Designing a minibinder for a Protofrankia carrier domain

The binder covers a largely helical face of a carrier domain-containing protein from Protofrankia, where exposed hydrophobic side chains lie among mostly acidic neighbors. The structures and binding effects described here, however plausible, are computed rather than measured.

Target sequence: MTKNLEITVDREELRGLVADAIERPPAEVVDDADFISELDLDSLMMLEIVVRLEKRYRIKVKDEEFAGITSLNGVYDLVTAKLGGT

Starting binder, 85 residues: SREEKIRELIEEVREDVELLRERADSPLIRVAYEFATAFLEILEETGDVEALREFIDEYEARFPDDWFARGLARRLRRRLRRILQ

Here is the predicted structure of the unmutated complex.
């Protein structure tokens, strides 16, 4: 059985995915910018991000995990945990 | 035109309802799904922007501690403002 390779999530790919979902330039999605207070994220934008993450990385995001998706750093940590075999 | 803006809003809300429906079994999302569906029905049947604005106000007031509901209310208000300008 092949050993599982460490999966490294590309931060710039994530930035692009989030930027597209919220219809903002990638440059505005600064790593620690708060999605709600700084980028005016609404609930459908949140769902769009989650659906795109689930499709791109073949993961499932639980409802209780939505609250942790507050910035690009939060998205990165979530996807990394899902893929890195927590 | 106002009629064209209303048609655009209908299409946008239909897309919102479809996205919400995919997760409507979730307790977090079900209230928002039911609200968005009712919003769409009123919009399609009447096109009454003032009635819709009042409906959003009632929805948000009914769920004051629900951050997901607030995000939906914020989205719908933003869209209605485009029609009213």
């Amino acid at each position: 059985m092949t050993k599982n390779l460490e999966i490294t999530v590309d931060r710039e790919e994530l930035r692009g995915l989030v930027a597209d979902a919220i219809e903002r330039p990638p440059a505005e999605v600064v790593d620690d910018a708060d999605f709600i207070s700084e980028l005016d994220l609404d609930s459908l934008m949140m769902l769009e991000i989650v659906v795109r993450l689930e499709k791109r990385y073949r993961i499932k995001v639980k409802d209780e995990e939505f609250a942790g998706i507050t910035s690009l750093n939060g998205v990165y940590d979530l996807v990394t945990a899902k893929l890195g075999g927590t | 035109s106002r009629e064209e803006k209303i048609r655009e809003l209908i299409e946008e809300v239909r897309e919102d309802v479809e996205l919400l429906r995919e997760r409507a079994d979730s307790p977090l999302i079900r209230v928002a799904y039911e609200f968005a569906t009712a919003f769409l029905e009123i919009l399609e049947e009447t096109g009454d922007v003032e009635a819709l604005r009042e409906f959003i106000d009632e929805y948000e007031a009914r769920f004051p501690d629900d951050w997901f509901a607030r995000g939906l209310a914020r989205r719908l208000r933003r869209r209605l403002r485009r029609i009213l300008q």

At the start, the binder's first helix lays L19 and L20 against target L44 and L47, while its R23 reaches target E54. From the fourth helix, binder R74, R75 and R78 meet target D40 and D42. Each variant is made from the running best and compared with it.

How would you rate L28→F/R78→M as a change to the binder? Result: Very harmful, the prediction says. Binder F28 touches target D63 and F66, as leucine did, but neutral M78 gives up salt bridges to target D40 and D42. Binder L20 and F68 also leave target L47. Either mutation could be responsible.

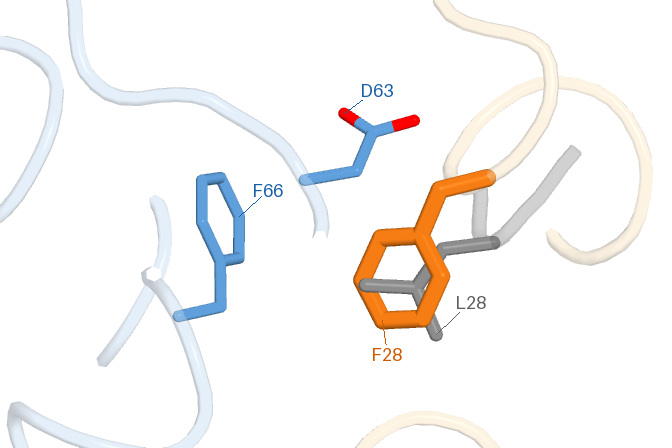
Binder L28→F beside target D63 and F66, with the old side chain gray, the new one orange and target residues blue, as in all close-ups. Only one of the repeated predictions is pictured each time, with dashes for its possible hydrogen bonds; some don't hold up in repeat predictions, and the text doesn't count them.

Could E18→A/R23→K/F63→Y boost affinity for the target? Result: Yes, predicted binding improves, and all three mutations enter the running best. Binder K23 keeps arginine's salt bridge to target E54 and hydrogen bond to the V61 backbone, while trading contact with F66 for L47, V50 and V51. Its slimmer tip may let the chain settle among these hydrophobic residues. Binder L19 gains target E48 and V51, and binder E22 pairs with target K55. The other two mutations make no lasting contact, but could still contribute.

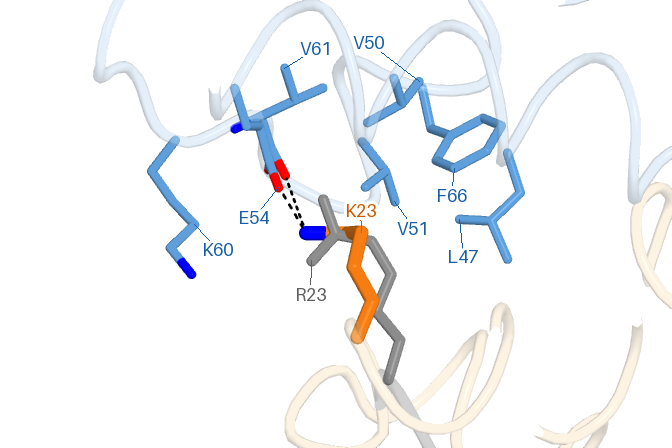
Binder R23→K among target L47, V50, V51, E54 and V61.

May I ask whether E22→Q/L72→M is bad news for binding? Result: Yes, binding is predicted to weaken. Binder M72 keeps its backbone hydrogen bond to target S43 and adds contact with L44, but uncharged Q22 cannot form the salt bridge to target K55. Binder K23 also loses its hydrogen bond to target V61.

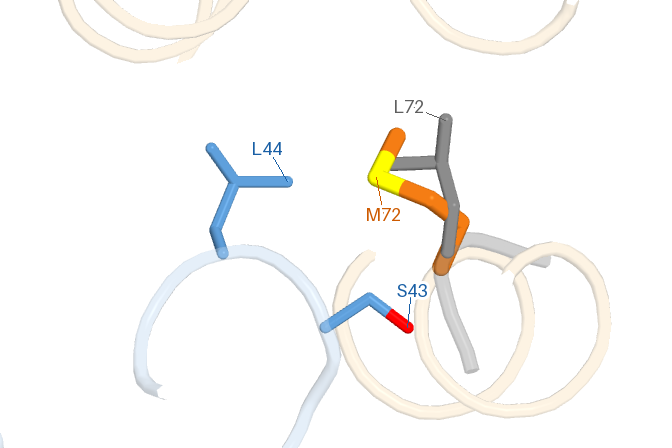
Binder L72→M near target S43 and L44.

What is your rating of D16→S/G71→V? Result: Severely harmful, as modelled. Binder D16 rested against target L44, and G71 grazed target D42 and S43. A branched valine may crowd that close approach, but the variant has no reliable placement on the target to check this against.

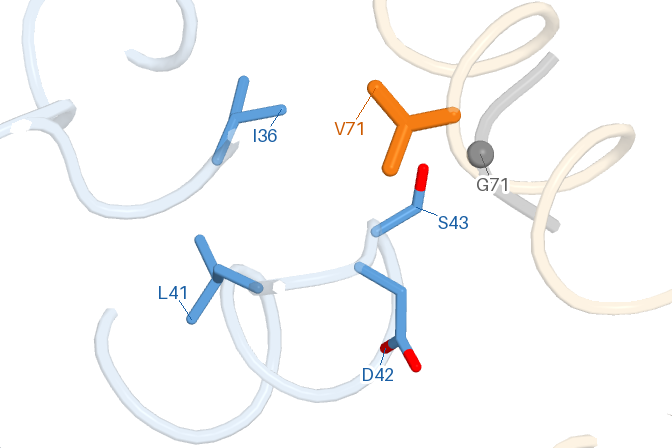
Binder G71→V near target L41, D42 and S43.

Could E22→S/W67→E/G71→A tighten binding? Result: No, the computed binding is weaker. Binder S22 loses the pairing with target K55, and E67 touches target S43 where tryptophan covered F66 and A67. Binder A71 gains target D42 and L44, but binder D16, L19 and L20 all leave L44, suggesting a shifted fit.

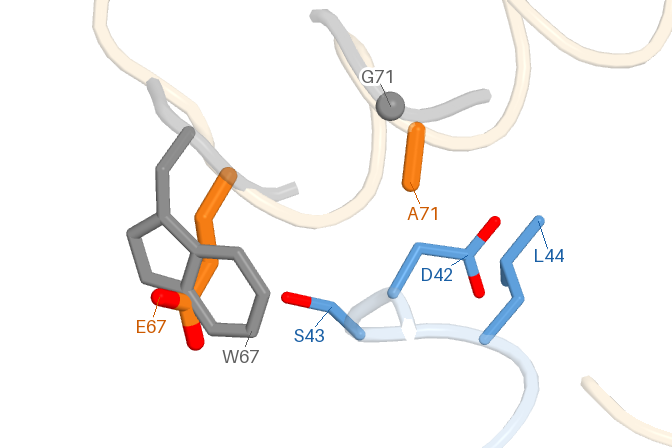
Binder W67→E/G71→A near target D42, S43 and L44, with the old binder laid onto the new pose.

Is E22→D/I29→V bad news for the binder? Result: Yes, the predicted loss is large. Binder V29 still touches target L47, as isoleucine did. Binder D22 keeps the negative charge but loses target K55, perhaps because it is one carbon too short. Binder K23 also slips from target V50 and V61.

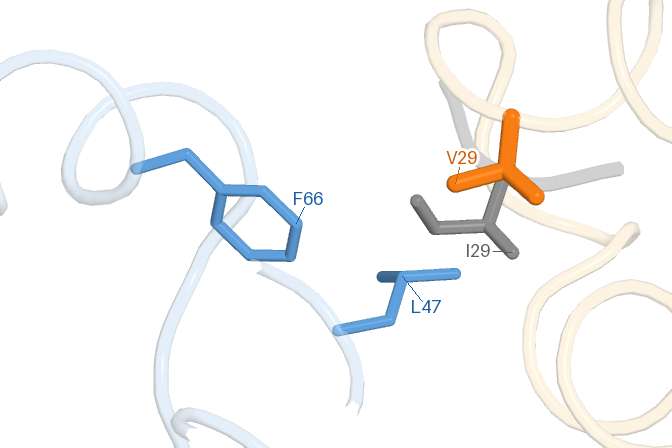
Binder I29→V beside target L47 and F66.

How does K23→R/E41→R/W67→E rate? Result: Strongly harmful to expected binding. Binder R23 forms salt bridges with target E54 and D63, but leaves V50 and V51 and approaches the like-charged K60. Binder E67 abandons target F66 and A67, while binder position 41 stays out of contact. The extra salt bridge apparently cannot repay the lost hydrophobic contact.

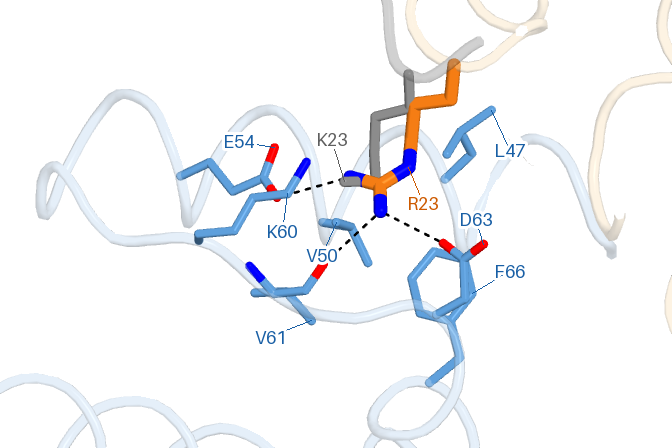
Binder K23→R near target L47, E54, K60, D63 and F66.

Might I29→K/G71→S/R75→L raise affinity? Result: No, predicted affinity falls sharply. The mutations put a charge where binder I29 met target L47, add a side chain near target S43, and remove a salt bridge to target D42. The variant cannot be placed with confidence, so the cause stays open.

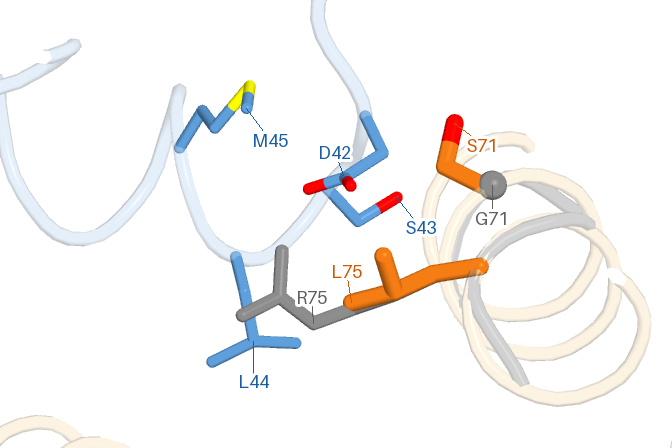
Binder R75→L/G71→S near target D42, S43 and L44, with the variant laid onto the earlier design's pose.

Would you call L19→I/S26→D/W67→F bad news? Result: Yes, very bad news for modelled binding. Binder L19 spanned target L44, L47, E48 and V51, S26 hydrogen-bonded to target D63, and W67 covered target F66 and A67. An aspartate facing D63 could be repelled, and both hydrophobic swaps alter shape, but no dependable pose emerges to test either idea.

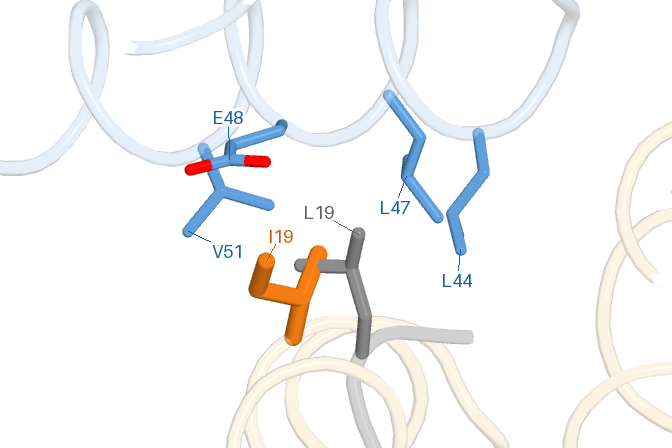
Binder L19→I among target L44, L47, E48 and V51.

Where would you rate K23→Y/L28→A/R75→K? Result: Highly harmful, by prediction. Tyrosine cannot reproduce binder K23's salt bridge to target E54, and alanine offers less surface than L28 did against target D63. Binder K75 at least retains the charge that paired with target D42. The new contacts are unknown because the docking is uncertain.

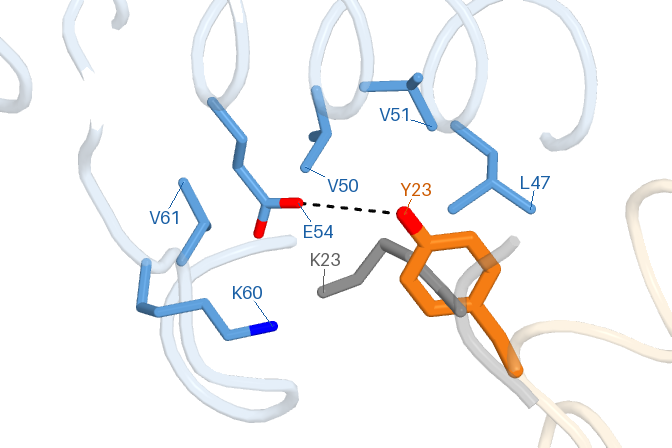
Binder K23→Y near target L47, V50, V51 and E54.

Could L19→Q/G71→D strengthen the complex? Result: No, it is predicted to be much weaker. Polar Q19 only brushes the target patch that leucine covered, and binder D71 brings a negative charge against target S43, next to acidic D42. Binder F68 loses its backbone hydrogen bond to S43, and binder E22 parts from target K55.

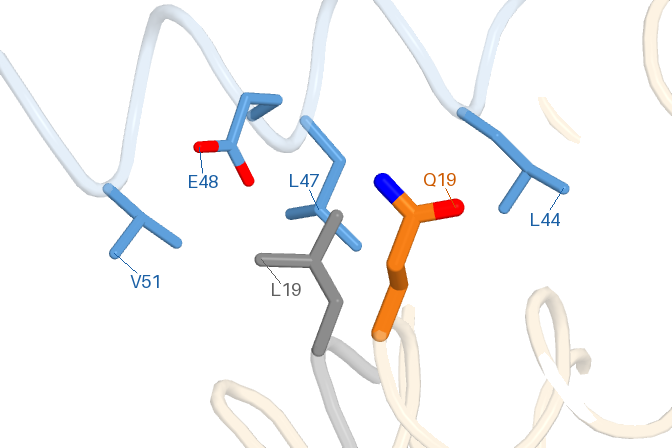
Binder L19→Q beside target L44, L47, E48 and V51.

May I ask if A18→R/K23→R/L28→I spells trouble? Result: Yes, computed binding drops steeply. Binder R23 again gains a salt bridge to target D63 while leaving V50 and V51. Binder I28 loses leucine's backbone hydrogen bond to D63, and position 18 remains out of contact. The repeat suggests that lysine suits this site, though it does not isolate the effect.

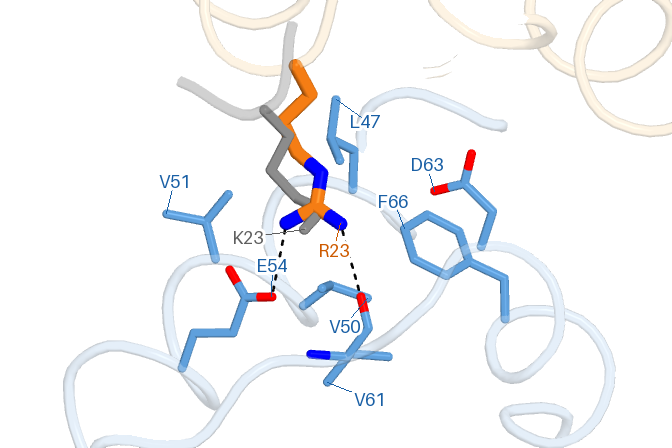
Binder K23→R near target V50, V51, E54, D63 and F66.

How would you judge E22→K/G71→S/R74→N? Result: Harmful, on the prediction. Binder K22 now shares the charge of its former partner, target K55, and the shorter N74 loses both target D40 and the L41 backbone. Binder S71 gains a hydrogen bond to the target S43 backbone, but binder F68 loses its own bond to that residue.

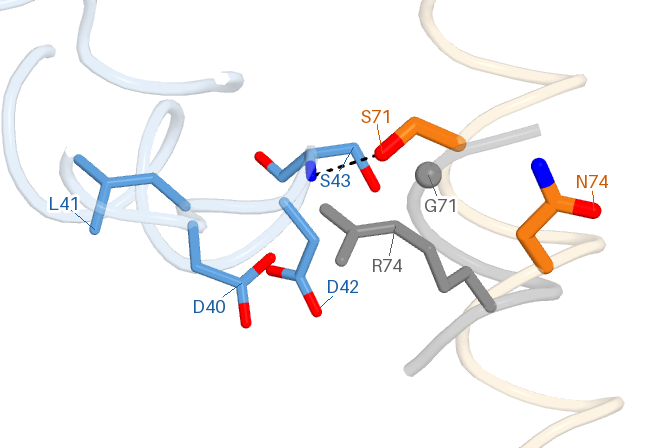
Binder G71→S/R74→N near target D40, L41, D42 and S43.

Can S26→H/G71→S improve the binder's hold? Result: No, the expected hold is far weaker. Binder H26 preserves the hydrogen bond to target D63, and S71 again bonds to target S43. Yet binder K23 loses target V50 and V61, so the added bulk may be displacing the binder from a better fit.

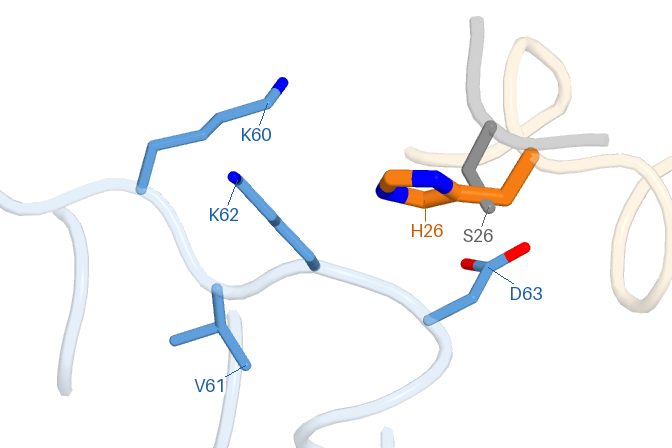
Binder S26→H near target K60, V61 and D63.

Is K23→R/G71→L/R75→Y unwelcome news? Result: Yes, predicted binding suffers badly. Binder L71 gains contact with target I36, D42 and S43, and Y75 stays against target D42 and L44 without a salt bridge. But binder R23 loses lysine's hydrophobic contacts and nears target K60, while binder L19 and E22 lose target V51 and K55, respectively. Gains along the fourth helix seem to cost the first.

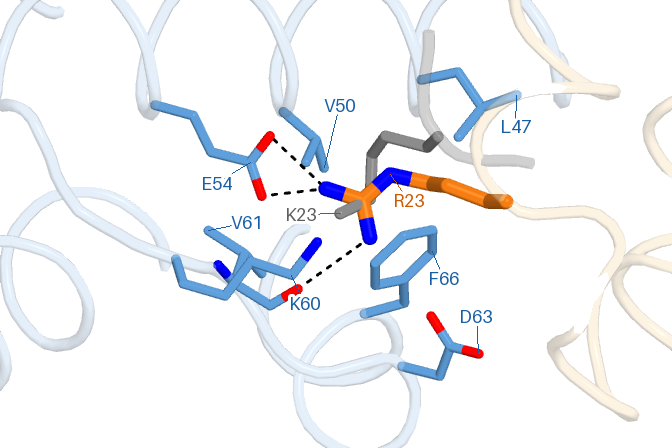
Binder K23→R near target L47, V50, E54 and K60.

What rating would you give R53→L/R75→A? Result: Beneficial, according to the prediction, and both mutations join the running best. Binder A75 still touches target D42, but gives up arginine's salt bridge and its contact with target L44. Binder L19 leaves L44 too, and position 53 has no lasting contact before or after. The contacts do not explain the gain, though they suggest this salt bridge is dispensable.

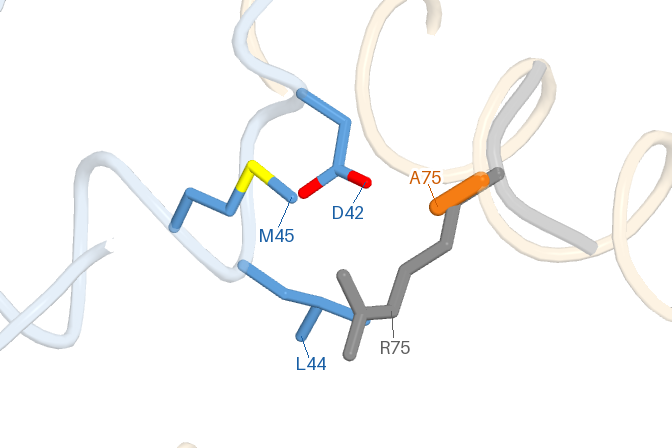
Binder R75→A beside target D42, L44 and M45.

Could E11→A/T37→S/E41→R boost affinity? Result: No, predicted binding stays about level, and the running best is unchanged. None of these binder positions holds a contact with the target before or after, which fits the lack of effect.

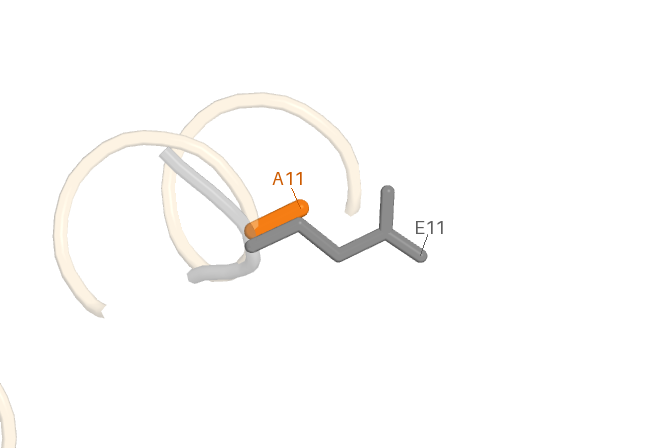
Binder E11→A, with no target residue close enough to draw.

Might I ask whether D16→E/W67→R/R78→H is bad news? Result: Yes, modelled binding is much worse. The mutations lengthen the binder acid beside target L44, replace the aromatic cover over target F66 with a charge, and shorten the side chain that paired with target D40. With no trustworthy pose, their effects cannot be separated.

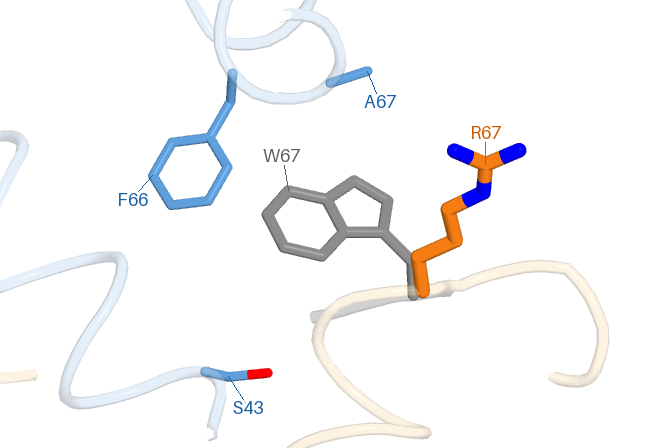
Binder W67→R near target S43, F66 and A67.

The best design overall carries E18→A/R23→K/R53→L/F63→Y/R75→A. It is predicted to bind better than the start, with a confidently modelled interface.

Final binder: SREEKIRELIEEVREDVALLREKADSPLIRVAYEFATAFLEILEETGDVEALLEFIDEYEARYPDDWFARGLARALRRRLRRILQ

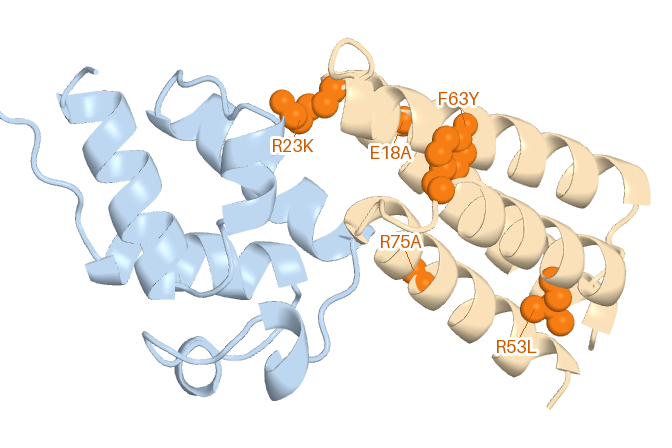
The final complex, with the target pale blue, the binder pale orange and side chains that differ from the start as orange spheres.

What does this target want from a binder? Since mutations always came in groups, the lessons are inferences. The predictions favor hydrophobic cover for target L44, L47, V51 and F66, supplied by binder L19, L20, I29, W67 and F68. They favor lysine at binder position 23, lying along target V50 and V51 to reach E54 and the V61 backbone. Around this core, they favor binder E22 opposite target K55, S26 and L28 against target D63, and R74 and R78 by target L41 and D40.

Near target D42 and S43, the predictions favor small binder residues, glycine at 71 and alanine at 75, with the backbones of F68 and L72 bonding to S43. They disfavor a side chain at binder position 71, arginine or tyrosine at 23, polarity at 19, charge at 67, and new contacts that come at the expense of the first helix's fit.